# A helical minibinder against a Plasmodium ovale Vir protein

The target was a putative Plasmodium vivax-type Vir protein from Plasmodium ovale, possibly a single domain of it.

Target sequence: MATPGNVHSDTNKCELPSKKYYNDFDNTTETTKFVSNCNTNEKLLSKYPAIKEYCLKFAANIENLKNKVESNNMEKECTYRKHWMHHNVISTVKGNISINFIMFLYKIWNDILENHKIFNINECKTNVTLVSVDDFLKWKKMRDYMDNYKKLECIFQKKEECEEYCNEACNDD

Starting binder: GDEELKARFLASLIDILEKLNAAFEKGKITDAEHDRYVERASEYYPALKRGFSPEKAYEFFRWAERVKKEIQ

Here is the predicted structure of the unmutated complex.
Amino acid sequence: MATPGNVHSDTNKCELPSKKYYNDFDNTTETTKFVSNCNTNEKLLSKYPAIKEYCLKFAANIENLKNKVESNNMEKECTYRKHWMHHNVISTVKGNISINFIMFLYKIWNDILENHKIFNINECKTNVTLVSVDDFLKWKKMRDYMDNYKKLECIFQKKEECEEYCNEACNDD
Amino acid sequence: GDEELKARFLASLIDILEKLNAAFEKGKITDAEHDRYVERASEYYPALKRGFSPEKAYEFFRWAERVKKEIQ
């Protein structure tokens, strides 16, 4: 049996809008300049190495907001970063310690936005997301669905018509 | 009103967690003490959707001030 080459399926041709945000955040690089931000809790993070790695990536994703300030999608940019962060922390650490890491990451969030003079943006306020873990998961699922709805309608119609419509809808930001 | 109290509670929660983490980093409290304090702080973090309790918020403020003095 021959080993297939590096064949990539074009499975993301009609990628859901929410999935694009989360994939972009997961794929962020150039995180090393945020070591000092994360090292303010170096001893604590040494107990949770998965959170330590995630802290650097999170900080980079927050700094990238400076490139989004004049977009008409700032609310989505901030909301998806909050959802991405909450989900990753909750998935990585069990129990109430997750609250401590969420608050630490929000401190980094605020520090980075202050350094770039990105303030007075209601959608990016950190104090609006203080909910229980269970309620957060429901809220994230709801927001993902609301943003994905048009693409999901396309997918549930006829397959051939959907493929043409999906390409148009996928670029409908 | 309740919105001001919720904002004060969130600010106080952030403040005490930062101070607990700093005390742990400086070796002023042990790993076990840090875990206990964080667990206690997290018990005050109930969902805000329904049942926000001003009584619990004031209980938290008193607890947080006491802890901040203990970890100085």

Binder helices 1 and 2 lay across target residues Asn41 to Lys47, a helical face from Asn96 to Lys107, and a loop around Leu130. All structures and outcomes here were computed, and experiments might show different effects on binding. Each variant was built on the baseline, the best design so far, and every change was in the binder.

## The flanks of the site

Variant 1 combined p.Phe24Lys and p.Tyr45Met. Phe24 had touched target Lys43, Leu44 and Lys47, and Tyr45 target Ile99, Met103 and Leu130. Against the baseline, the pair likely lost heavily on binding. No reliable pose emerged, perhaps because both rings had supplied hydrophobic packing.

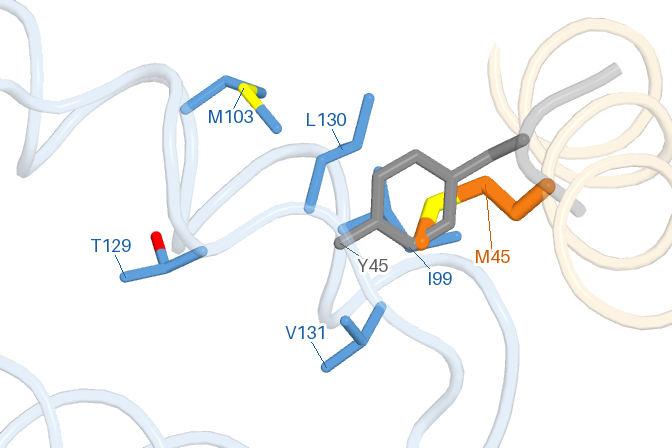
p.Tyr45Met laid onto the earlier pose, with the old side chain gray, the new one orange, and target residues including Ile99, Met103 and Leu130 blue. Throughout, dashed lines are the polar contacts of just the one model drawn; the discussion ignores those that don't recur across predictions.

Variant 2 paired p.Phe24Tyr, at that same ring, with p.Pro46Leu, where proline had made no steady contact. The predicted effect was favorable, and this became the baseline. Tyr24 packed against target Lys43 and Leu44, and Leu46 reached target Ile99. Added packing, or removing proline from a helix, may have outweighed the lost salt bridges from binder Asp31 and Asp35 to target Lys47.

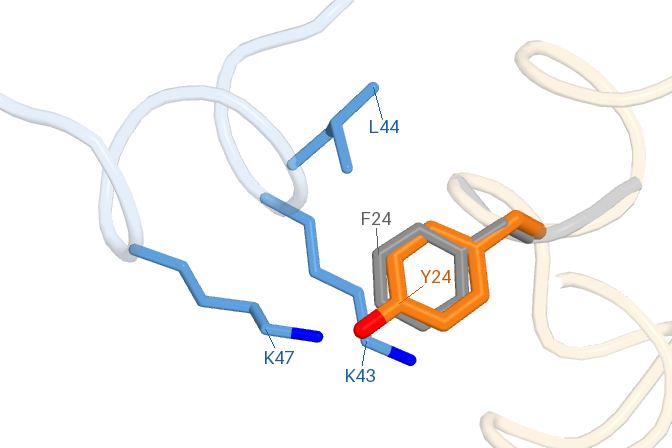
p.Phe24Tyr beside target Lys43, Leu44 and Lys47.

## The helical face and neighboring loop

Variant 3 carried p.Ile14Tyr and p.Glu18Trp. Ile14 had touched target Met103 and Lys107, and Glu18 had formed a salt bridge with that lysine. Predicted binding weakened sharply. The rings reached target Tyr106 and Phe104, respectively, but binder helix 2 lost contacts, suggesting that their bulk shifted the fit.

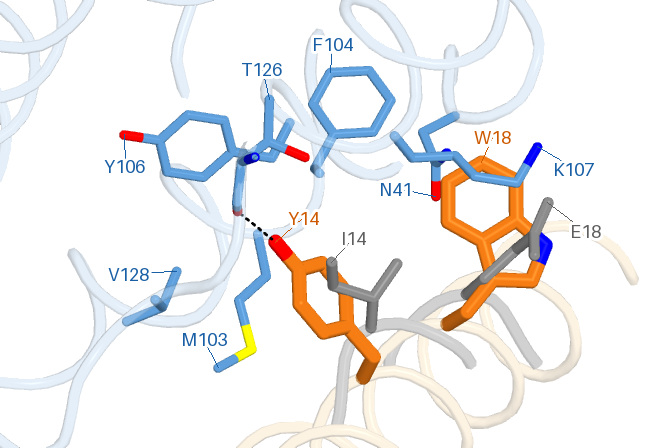
p.Ile14Tyr and p.Glu18Trp near target Met103, Phe104, Tyr106 and Lys107.

Variant 4 joined p.Glu18Lys, at the salt bridge, with p.Lys49Asn. Lys49 had lain along target Leu130 to Ser132, hydrogen-bonding to the Val131 backbone. In the model, the pair strongly disfavored binding. Asn49 still bonded to the loop, so suspicion fell on Lys18, a positive charge beside target Lys107.

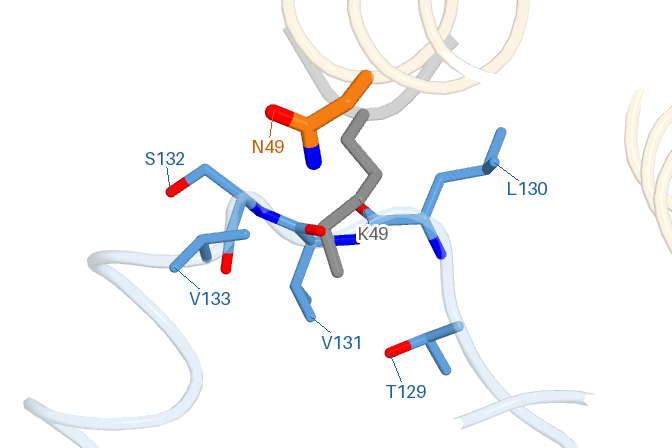
p.Lys49Asn beside target Leu130, Val131 and Ser132.

Variant 5 introduced p.Glu39Val and p.Ser42Thr, at residues that had both hydrogen-bonded to target Asn96. The modelled complex seemed much more loosely bound. Those bonds vanished and binder helix 1 lost contacts too; branching close to the backbone may have suited this polar spot poorly.

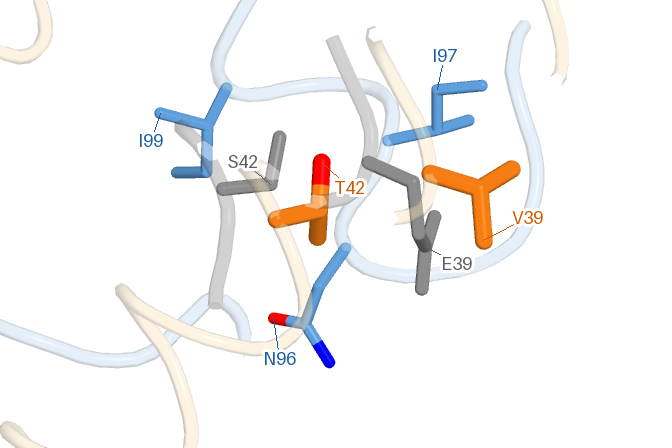
p.Glu39Val and p.Ser42Thr near target Asn96, Ile97 and Ile99.

Variant 6 made p.Glu39Asn and p.Lys49His, at the contacts with target Asn96 and the loop, respectively. It likely tied with the baseline, which stayed. Asn39 only grazed target Asn96, while His49 bonded to the loop backbone. Glu39's hydrogen bond therefore looked dispensable.

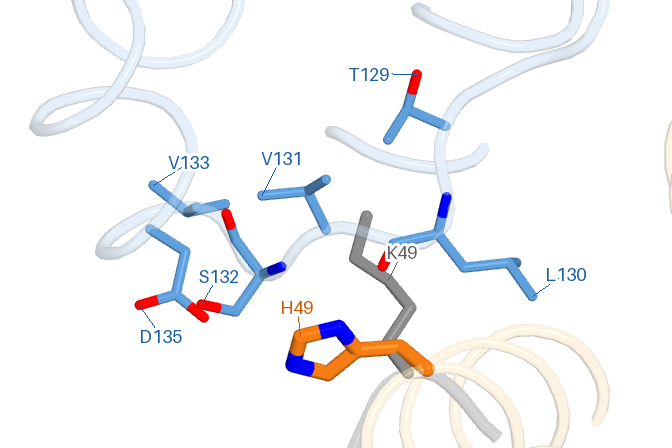
p.Lys49His beside target Leu130, Val131 and Ser132.

Variant 7 combined p.Ala7Val and p.Glu18Pro. Ala7 had brushed target Asn127, and Glu18 had paired with target Lys107. The computed effect was highly unfavorable. Val7 packed against that asparagine, but Pro18 lacked both the charge and the backbone NH that a helix normally uses, plausibly the greater cost.

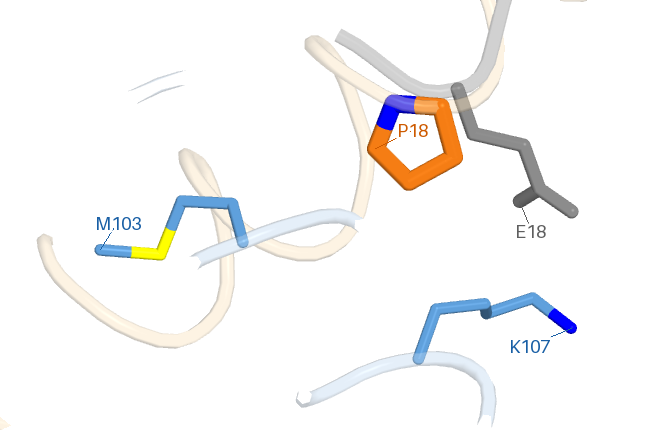
p.Glu18Pro near target Met103 and Lys107.

Variant 8 carried p.Leu17Val and p.Asp31Thr. Leu17 had rested on target Asn100 and Met103, while Asp31 had scarcely reached target Lys47. Predicted binding held steady, and the baseline remained. Both replacements kept those contacts, suggesting that a smaller hydrophobic residue sufficed at position 17.

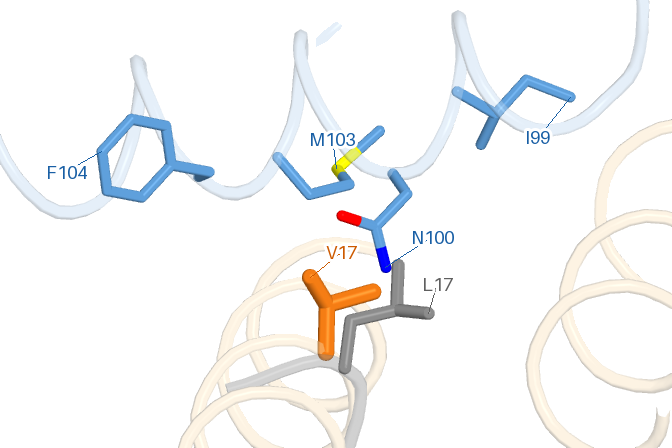
p.Leu17Val near target Asn100 and Met103.

Variant 9 paired p.Asn21Ser with p.Tyr45Phe. Asn21 had touched target Asn41 and hydrogen-bonded to target Asn100; Tyr45 had spanned target Ile99, Met103 and Leu130. The pair was predicted to disfavor binding severely. No dependable pose was found, leaving it unclear whether the lost amide or the lost hydroxyl mattered more.

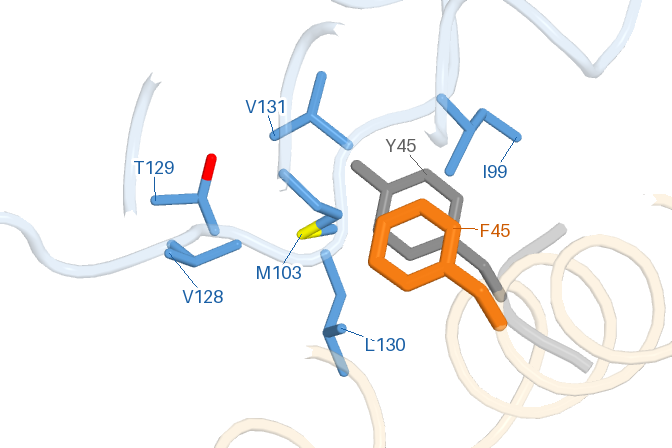
p.Tyr45Phe near target Ile99, Met103 and Leu130.

Variant 10 introduced p.Leu10Tyr and p.Leu46Val. Leu10 had packed against target Asn127 and Leu130, and Leu46 against target Ile99. The modelled complex seemed more loosely bound. Both replacements only skimmed the target, so tyrosine may have been too bulky and valine too short.

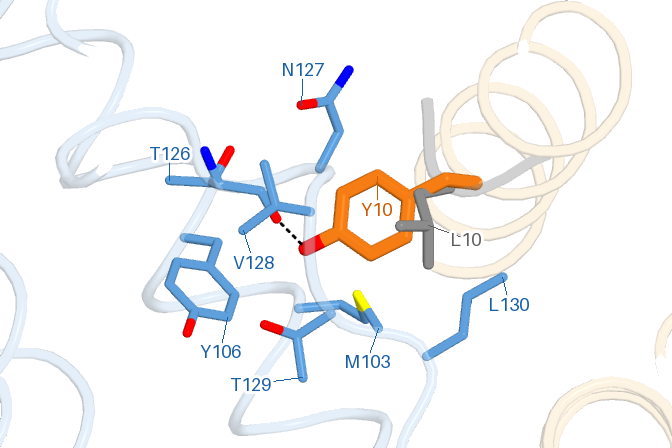
p.Leu10Tyr near target Asn127, Thr129 and Leu130.

Variant 11 made p.Ile14Met and p.Arg50Lys. Ile14 had touched target Met103 and Lys107; Arg50 had no stable partner. The result was a likely tie, leaving the baseline in place. Met14 kept the Met103 contact, and Lys50 stayed unengaged. Binder Glu18 lost its salt bridge, so that bond alone probably did not explain the setbacks involving position 18.

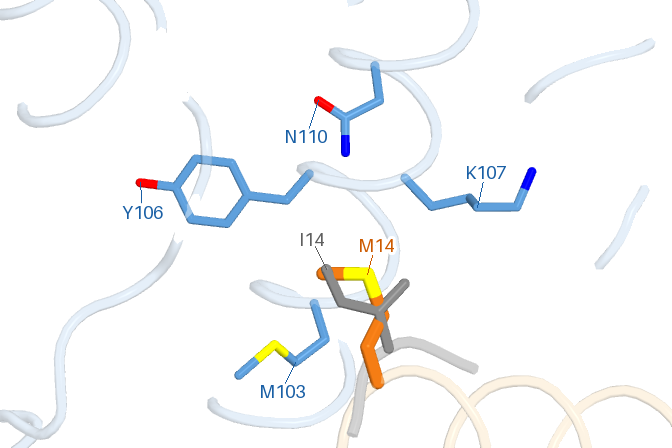
p.Ile14Met near target Met103 and Lys107.

## The helix beginning near target Asn41

Variant 12 joined p.Ala7Gly, at the light contact with target Asn127, and p.Asn21Ser, at the hydrogen bond to target Asn100. The predicted effect was strongly unfavorable. Gly7 made no lasting contact, and Ser21 bonded to target Asn41 instead. Serine was probably too short to reach Asn100, though glycine could also have destabilized the helix.

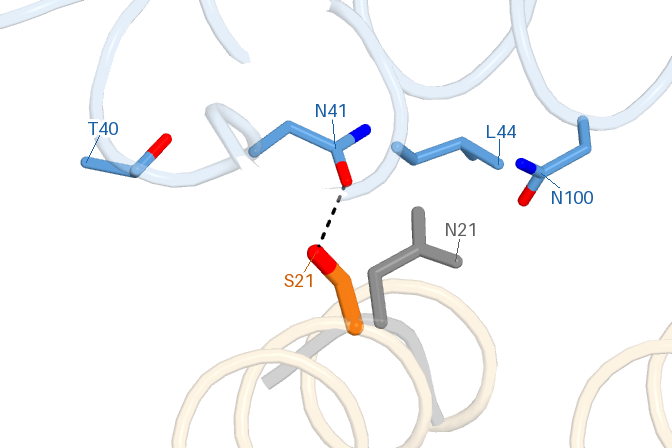
p.Asn21Ser near target Asn41 and Asn100.

Variant 13 combined p.Glu18Arg and p.Glu25Gln. Glu18 had paired with target Lys107, while Glu25 had hydrogen-bonded to the backbone of target Glu42, Lys43 and Leu44. Predicted binding weakened greatly, with no credible pose. Exposed NH groups at a helix's start suit a carboxylate, so neutral glutamine may have capped them poorly, while arginine may have repelled the target lysine.

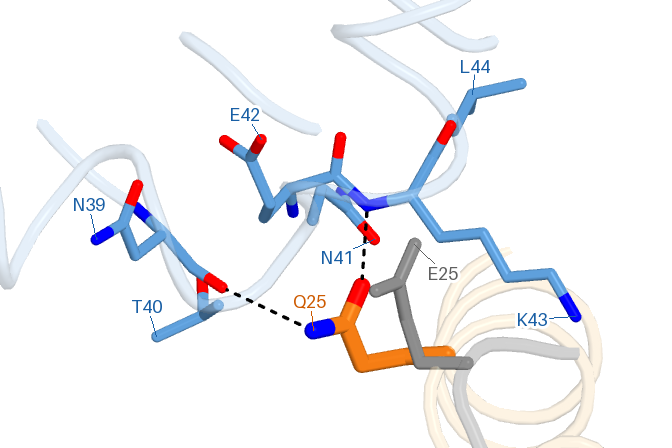
p.Glu25Gln beside target Glu42, Lys43 and Leu44.

Variant 14 paired p.Glu25Gln, at that cap, with p.Tyr45Lys, at the ring against target Ile99, Met103 and Leu130. In the model, this strongly disfavored binding, and the pose was again uncertain. A weaker cap or a charge on a hydrophobic patch could have been responsible.

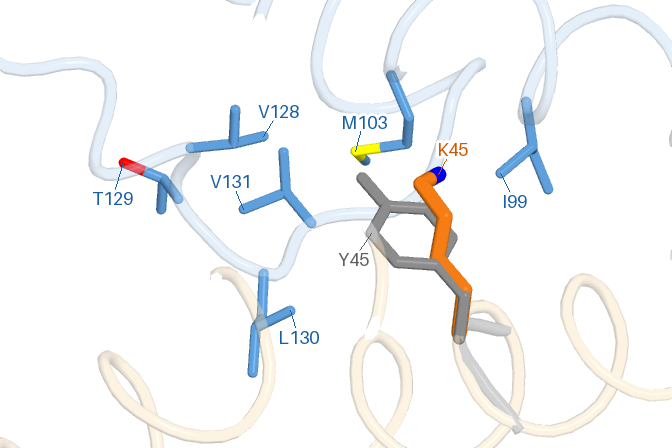
p.Tyr45Lys laid onto the earlier pose, near target Ile99, Met103 and Leu130.

Variant 15 carried p.Glu18Gln and p.Glu25Tyr, replacing the acids that had engaged target Lys107 and the backbone of target Glu42 to Leu44. The modelled complex seemed far more loosely bound. Gln18 packed against target Phe104 and Lys107, while Tyr25 touched only target Lys43. Losing the cap was a likely contributor.

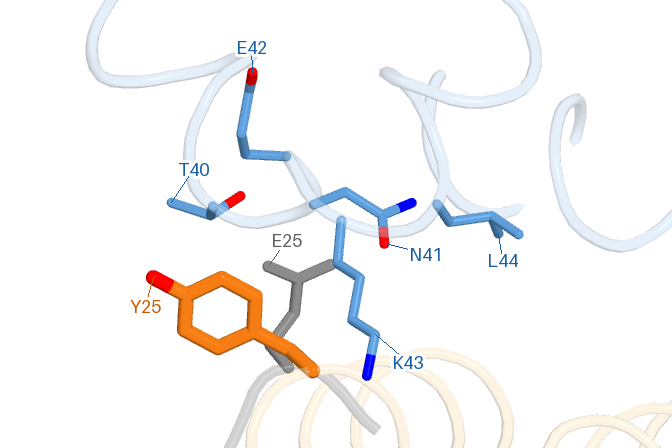
p.Glu25Tyr beside target Glu42, Lys43 and Leu44.

Variant 16 introduced p.Leu13Val and p.Tyr24Trp. Leu13 had touched target Met103, and Tyr24 target Lys43 and Leu44. The pair likely lost by a wide margin. Both kept those contacts and Trp24 added target Lys47, but binder Glu25 lost its bond to target Glu42. The larger ring may have disturbed the cap.

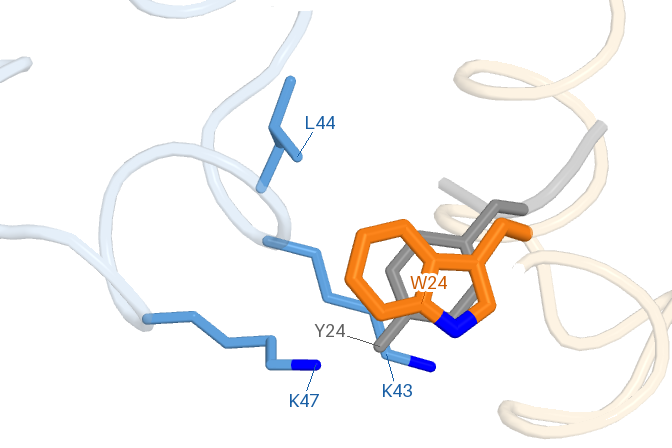
p.Tyr24Trp beside target Lys43, Leu44 and Lys47.

## The loop around target Ser132

Variant 17 made p.Leu20Ile and p.Lys49Gln. Leu20 had no steady target contact; Lys49 had packed along the target loop and bonded to its Val131 backbone. The predicted effect was favorable, and both changes were kept. Gln49 bonded to the target Ser132 backbone instead, and binder Val38 gained target Ile97. The amide may have suited the loop, or Ile20, still away from the target, may have adjusted the binder's own packing.

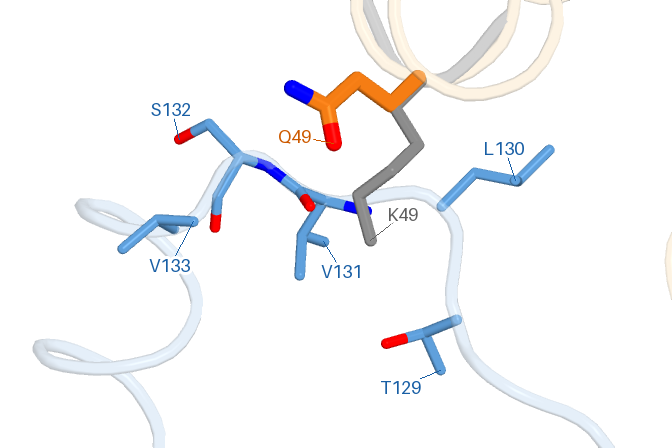
p.Lys49Gln beside target Leu130, Val131 and Ser132.

## What this target wants from a binder

Variant 17 was the best overall, carrying p.Leu20Ile, p.Phe24Tyr, p.Pro46Leu and p.Lys49Gln. It had a confidently modelled interface and was predicted to bind far better than the start.

Its sequence: GDEELKARFLASLIDILEKINAAYEKGKITDAEHDRYVERASEYYLALQRGFSPEKAYEFFRWAERVKKEIQ

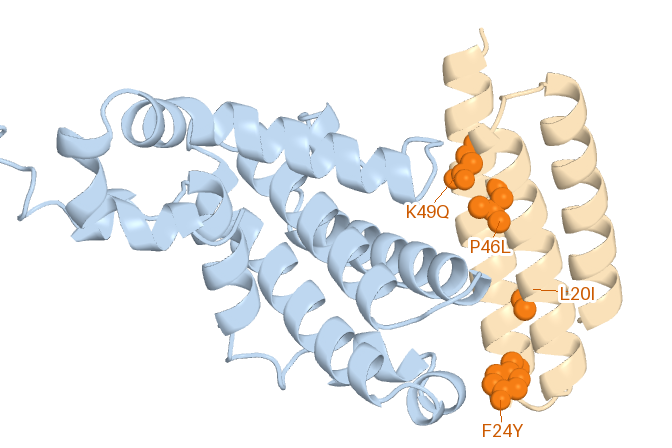
The final complex, with the target pale blue, the binder pale orange, and side chains differing from the start as orange spheres.

Because changes came in pairs, individual preferences remained inferences. The predictions favored a hydrophobic center: binder Leu10, Leu13, Ile14, Leu17, Tyr45 and Leu46 over target Ile99, Met103 and Leu130, with Met14 and Val17 tolerated. Around it they favored binder Glu25 capping the target helix, Tyr24 against target Lys43 and Leu44, Asn21 bonding to target Asn100, Ser42 at target Asn96, Glu18 facing target Lys107, and a polar residue such as Gln49 along the loop backbone.

The predictions argued against bulkier rings at binder positions 10, 14 and 24, valine at 39 together with threonine at 42, and every replacement tried for Glu18, Asn21, Glu25 or Tyr45.